Q: What surface of the target does this minibinder cover?

A: A largely helical face, with its neighboring loops, on an HPr family phosphocarrier protein from Sporolactobacillaceae. All structures and binding outcomes here are computed, not measured.

Q: The target sequence is: MKNIVSFNFPIRDFTLEKLIDFYFICSQSGQNVYLYKDGKTCRIERMTELIAFTLTSVEERLLVVVEGEQAKDTLKRIIQKMYVNRQDAHVI

The 68-residue starting binder is: SKKRYFVNLEEFKTKEDVERYLIELFEKTGMLNPHKLEMLKEFKKEMSFEDLKEIAKHVVEKINELQQ

Structure prediction before any mutation:
């Protein structure tokens, strides 16, 4: 059974390192991953296209849609890379 | 009125040339913000000159599409 899941990422949460992590998770996932903004979709084929897509966004958020049998797990990995790993070594 | 932007990748000599071009382009189009400035600094530090040129090409293409 295919699943469709989505998440709205604040664009300001994307650093270059996180965009690179995001790109490789998507490209290695075997799932259909789409970015959606301004009424347009973008499939992630090249890292430079992803970066340009992000740089030309005028909106504050980027909708990521994942489709496939592993869609939920794929989106979960993306969210973890965006938010969790950078806080594992919380500095006081 | 419509404006079409053009980029000649062969005119870039350094990463700094690409960075300056993109900053000026974003200023002209009203797209520049602090986050994009931070990302461009990261790009210059971490990415190859050839990748930066490819990014600039895609940025110009996307901006022209938005302005139709």
């Amino acid at each position: 059974m295919k699943n469709i899941v989505s998440f709205n990422f604040p664009i300001r949460d994307f650093t270059l390192e996180k965009l690179i992590d995001f790109y490789f998770i998507c490209s290695q996932s075997g799932q259909n991953v789409y970015l959606y903004k301004d009424g347009k979709t973008c499939r992630i084929e090249r890292m430079t296209e992803l970066i340009a897509f992000t740089l030309t966004s005028v909106e504050e958020r980027l909708l990521v849609v994942v489709e496939g049998e592993q869609a939920k797990d794929t989106l979960k990995r993306i969210i973890q890379k965006m938010y969790v790993n950078r806080q594992d070594a919380h500095v006081i | 009125s419509k404006k079409r932007y053009f980029v000649n990748l062969e005119e870039f000599k350094t990463k700094e040339d690409v960075e300056r071009y993109l900053i000026e382009l974003f200023e002209k189009t009203g797209m520049l913000n602090p986050h994009k400035l931070e990302m461009l600094k990261e790009f210059k530090k971490e990415m190859s000159f050839e990748d930066l040129k490819e990014i600039a090409k895609h940025v110009v293409e996307k901006i022209n599409e938005l302005q139709q």

With that as the reference, is the binder mutant E54Q/H58R a weaker or stronger partner?

A: Weaker, by prediction. In binder helix 3, E54 forms a salt bridge with target R46 and a hydrogen bond to target T48, and Q54 loses both. R58 also brings a positive charge near that arginine. Either substitution could be responsible.

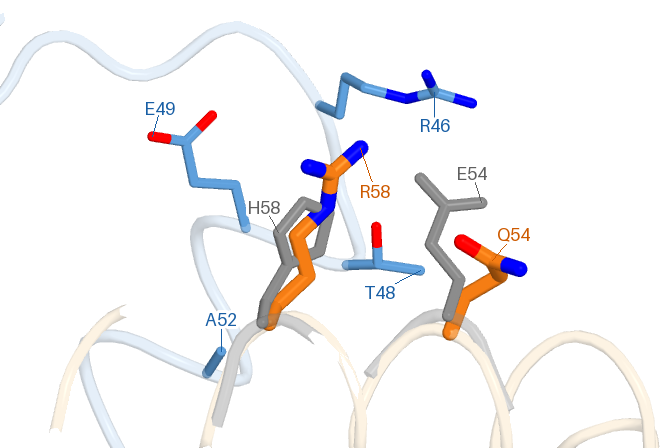
E54Q and H58R near target R46, T48, E49 and A52, with old side chains gray, new ones orange and target residues blue. Throughout, dashed lines are the polar contacts of just the one model drawn; a bond that most other predictions lack is treated as absent in the text.

Q: Judge M31Y/H58K: does binding drop?

A: Yes, predicted binding drops. The binder's loop residue Y31 keeps methionine's contacts with target T56 and V58. K58 gains a salt bridge to target E49 but leaves T48 and A52, possibly a poor trade, though its effect isn't isolated.

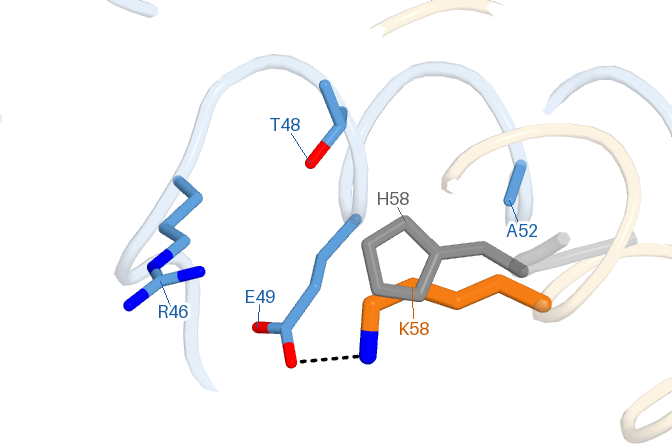
H58K beside target R46, T48, E49 and A52.

Q: Should K62N be considered a gain-of-binding mutant?

A: Yes, it gains predicted binding and becomes the reference. Both side chains rest against target T56 from helix 3, but asparagine adds a hydrogen bond to it. That bond, or shedding lysine's positive charge, may explain the gain.

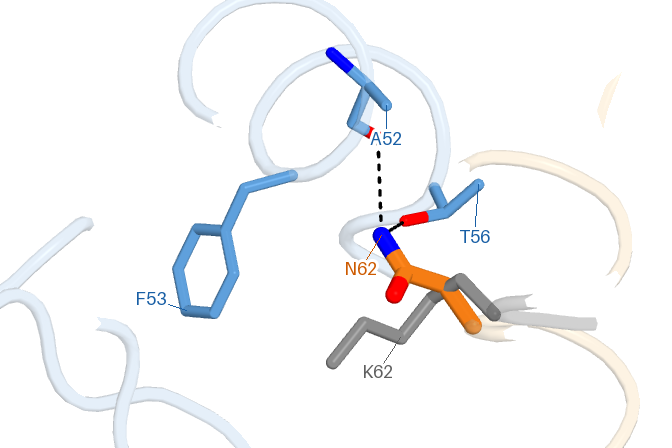
K62N beside target A52, F53 and T56.

Q: Is E46M predicted to be the better binder?

A: No, comparable. Either side chain lies against target L16 from helix 2, so a more hydrophobic one seems to add little.

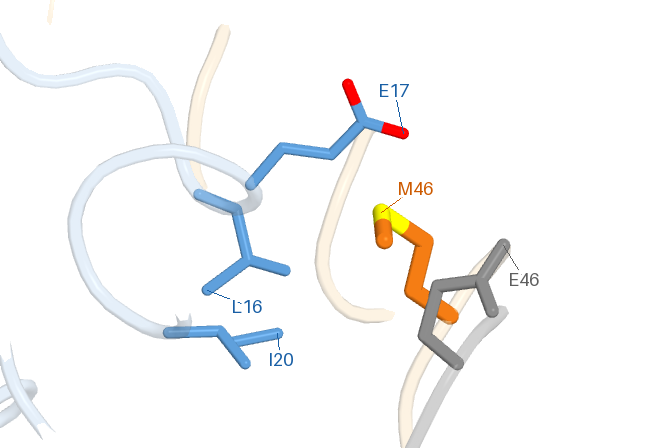
E46M beside target L16, E17 and I20.

Q: How does L40M/E46R change affinity?

A: Predicted affinity is about unchanged. L40 only grazes target L55, and M40 makes no lasting contact. The binder's R46 keeps target L16 and adds a salt bridge to E17, without evident net benefit.

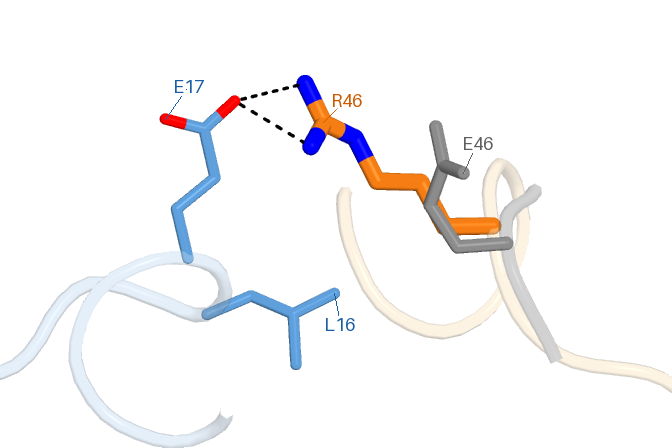
E46R beside target L16 and E17.

Q: Where does N62F land relative to the reference?

A: On par in the predictions. Phenylalanine gives up the hydrogen bond but spreads over target C42, A52, F53 and T56, while binder M39 picks up target L55. Broader packing may offset the lost bond.

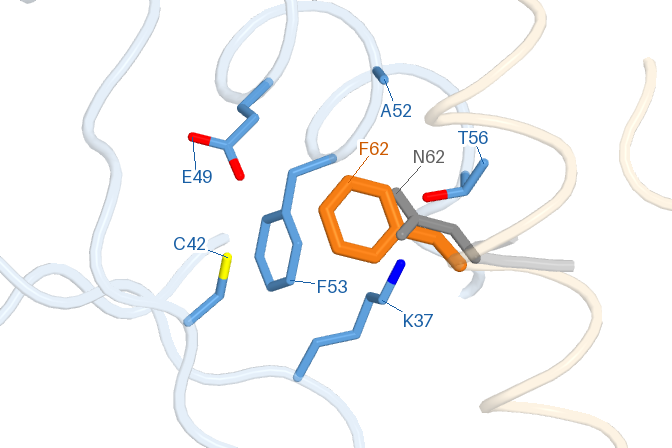
N62F beside target K37, C42, E49, A52, F53 and T56.

Q: Is M31Y/H35W a weaker or stronger partner?

A: Apparently neither, as modelled. W35, in helix 2, keeps histidine's hydrogen bond to the target F14 backbone and adds packing against I11, R12 and T54. Y31 trades target T56 for V58, and binder M39 reaches target T15. The added contacts bring no clear gain.

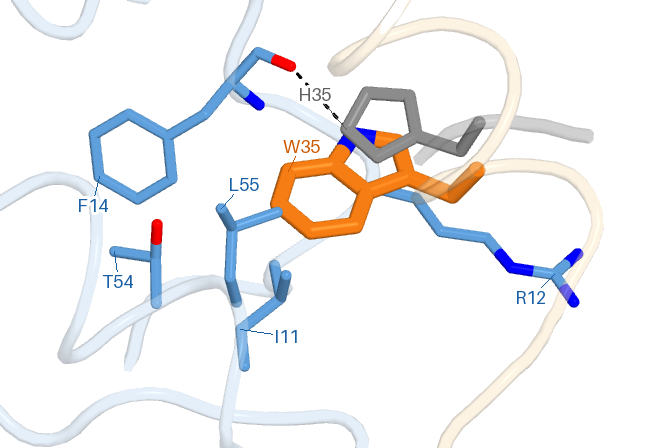
H35W beside target I11, R12, F14, T54 and L55.

Q: Does binding drop with E42Y/E54Q?

A: Yes, it is predicted to. Y42, in helix 2, keeps target L16 and adds I20, and binder M39 gains target L55. But Q54 again loses the bonds to target R46 and T48. Both mutants containing E54Q fare worse, which suggests the acid matters, although neither tests it alone.

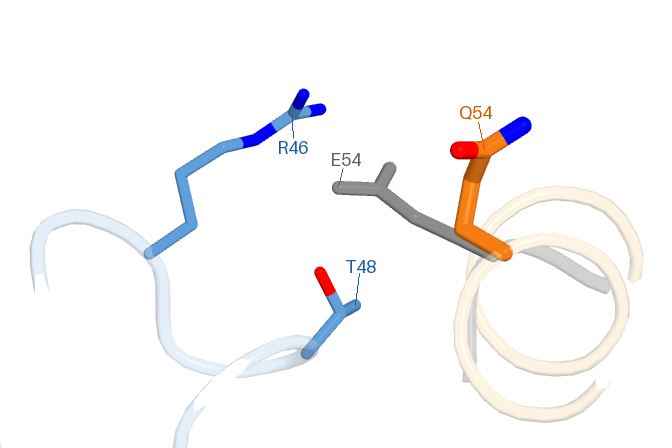
E54Q beside target R46 and T48.

Q: Does I55M/N62A count as a gain of binding?

A: No, as a predicted loss. In helix 3, M55 keeps target I51 but shifts from T48 to A52 and L55, and A62 cannot hydrogen-bond to target T56. Binder M39 and L40 gain target L55, yet binder H35 loses its bond to target F14, and H58 leaves target A52. The blame can't be divided.

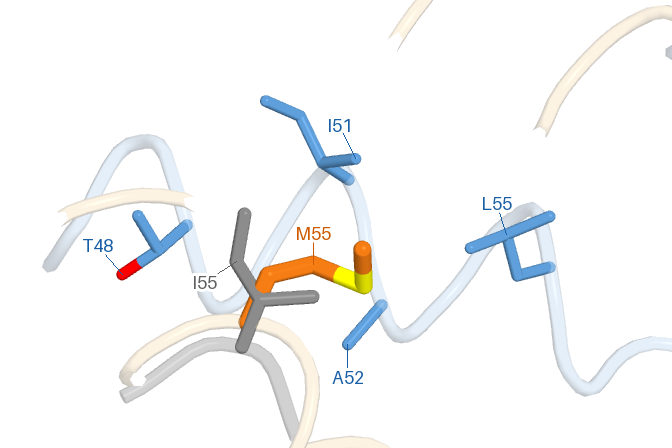
I55M beside target T48, I51, A52 and L55.

Q: Is H58Y predicted to bind better?

A: No, about the same. Tyrosine covers target T48, E49 and A52 just as histidine does, suggesting that this patch accepts another flat ring.

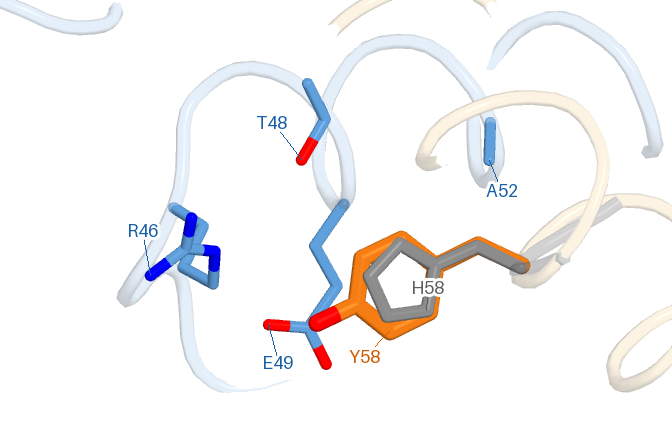
H58Y beside target R46, T48, E49 and A52.

Q: What does E54D/H58Y do to affinity?

A: It is expected to leave it much the same. Although shorter, aspartate preserves the salt bridge to target R46 and the hydrogen bond to T48, supporting the idea that the carboxylate counts. Y58 keeps the ring contacts, while binder H35 loses its bond to target F14.

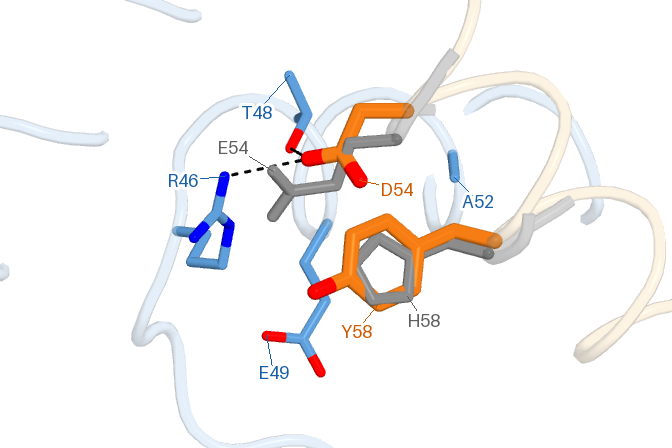
E54D and H58Y beside target R46, T48, E49 and A52.

Q: Where does F43V/H58F land?

A: Above the reference in predicted binding, so it takes over, carrying N62 along. F58 keeps target T48, E49 and A52 and adds R46. In helix 2, the smaller V43 keeps target L16 but releases I51, while binder M39 gains target T15, L16 and L55. The nonpolar ring may fit better, or valine may let M39 settle in; neither substitution can take sole credit.

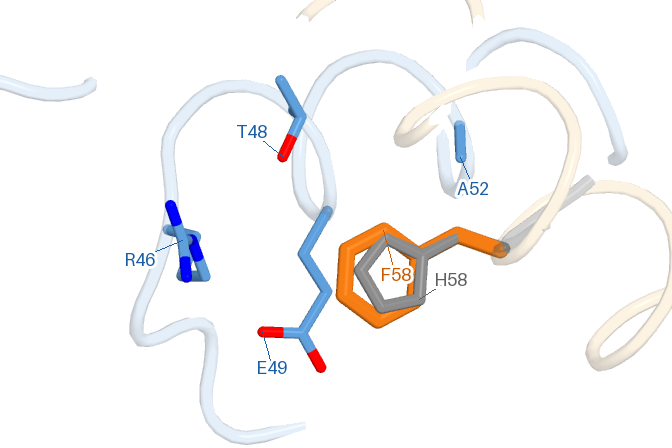
H58F beside target R46, T48, E49 and A52.

Q: Is N62S a weaker or stronger partner than this new reference?

A: Neither, the predictions suggest. Serine still touches target T56 without the hydrogen bond, so that bond looks dispensable. The earlier gain here may owe more to removing lysine.

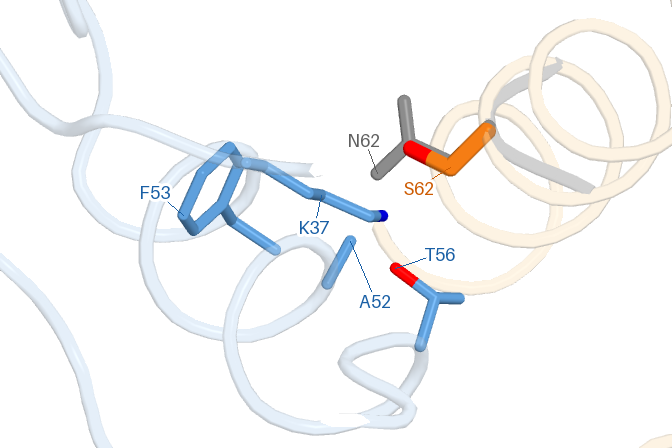
N62S beside target K37, A52, F53 and T56.

Q: Judge M31L/M47F: does binding fall?

A: No, computed binding holds steady. Both are binder loop positions. F47 keeps target L16 and I51 and adds I20 and the target's own M47, while L31 keeps target V58 but loses T56. Binder V43 and I63 gain target I51 and T56 respectively, but binder L40 and V59 leave target L55. The changes may cancel.

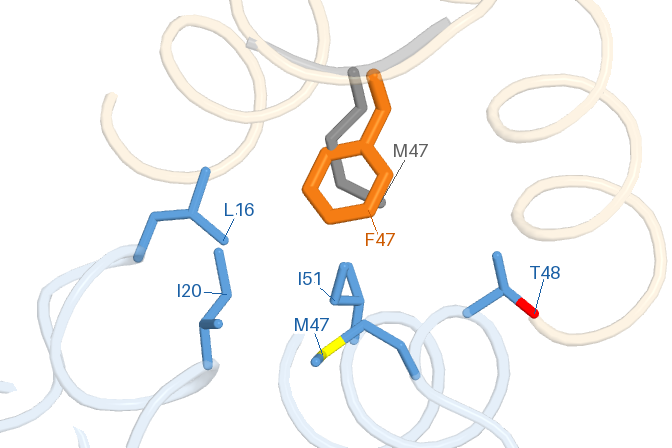
Binder M47F beside target L16, I20, M47, T48 and I51.

Q: Is K36R/N62R a gain-of-binding mutant?

A: No, it loses predicted binding. R36, in helix 2, keeps the hydrogen bonds to the target backbone at L55 and S57 but stops packing against L55. R62 touches target F53 and T56, lacks the hydrogen bond and sits near target K37, which may repel it. Binder F26 also loses target L55, and H35 loses its backbone bonds, although binder V43 and I55 gain target I51 and A52 respectively. Either substitution could be costly.

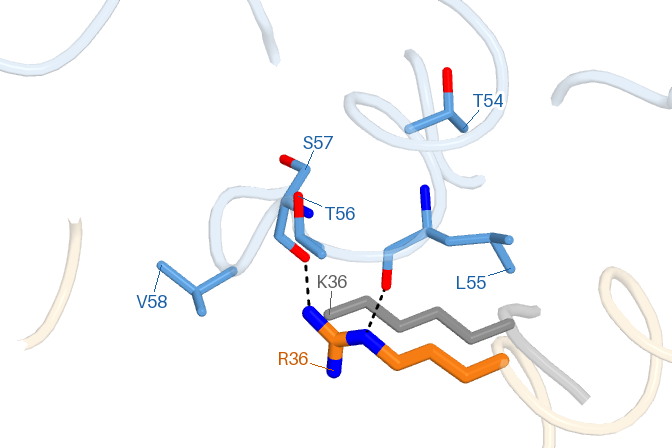
K36R beside target T54, L55, T56, S57 and V58.

Q: Is L40A/V43I predicted to be the better binder?

A: No, comparable. A40 no longer reaches target L55, and I43 touches target L16 as valine does. The leucine's contact therefore seems peripheral.

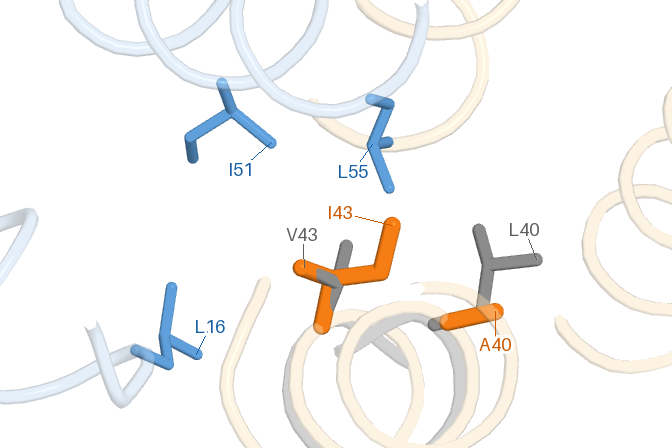
L40A and V43I beside target L16, I51 and L55.

Q: Which design is best overall?

A: The mutant carrying F43V, H58F and K62N. It is predicted to bind far better than the start, with a confidently modelled interface. Its sequence is: SKKRYFVNLEEFKTKEDVERYLIELFEKTGMLNPHKLEMLKEVKKEMSFEDLKEIAKFVVENINELQQ

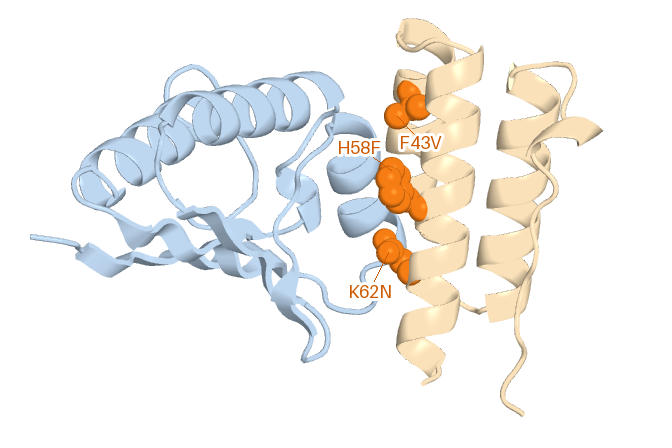
The final complex, with the target pale blue, the binder pale orange and the substituted side chains as orange spheres.

Q: What does this target want from a binder?

A: The predictions favor a hydrophobic center with polar anchors around it. Binder F26, M39, V43, M47, I55 and V59 cover target L16, I51, A52 and L55, while binder H35, K36 and E42 hydrogen-bond to the target backbone. In helix 3, they favor an acid at 54 facing target R46, an aromatic ring at 58, and an uncharged residue such as asparagine, serine or phenylalanine at 62.

They disfavor neutralizing binder position 54 or placing positive charge at 58 or 62, though most of that evidence comes from paired substitutions, as does the warning against I55M with N62A. Extra contacts at binder positions 35, 46 and 47 bring no clear predicted gain in the combinations tried, so matching the local charge and shape appears more useful than simply touching more surface.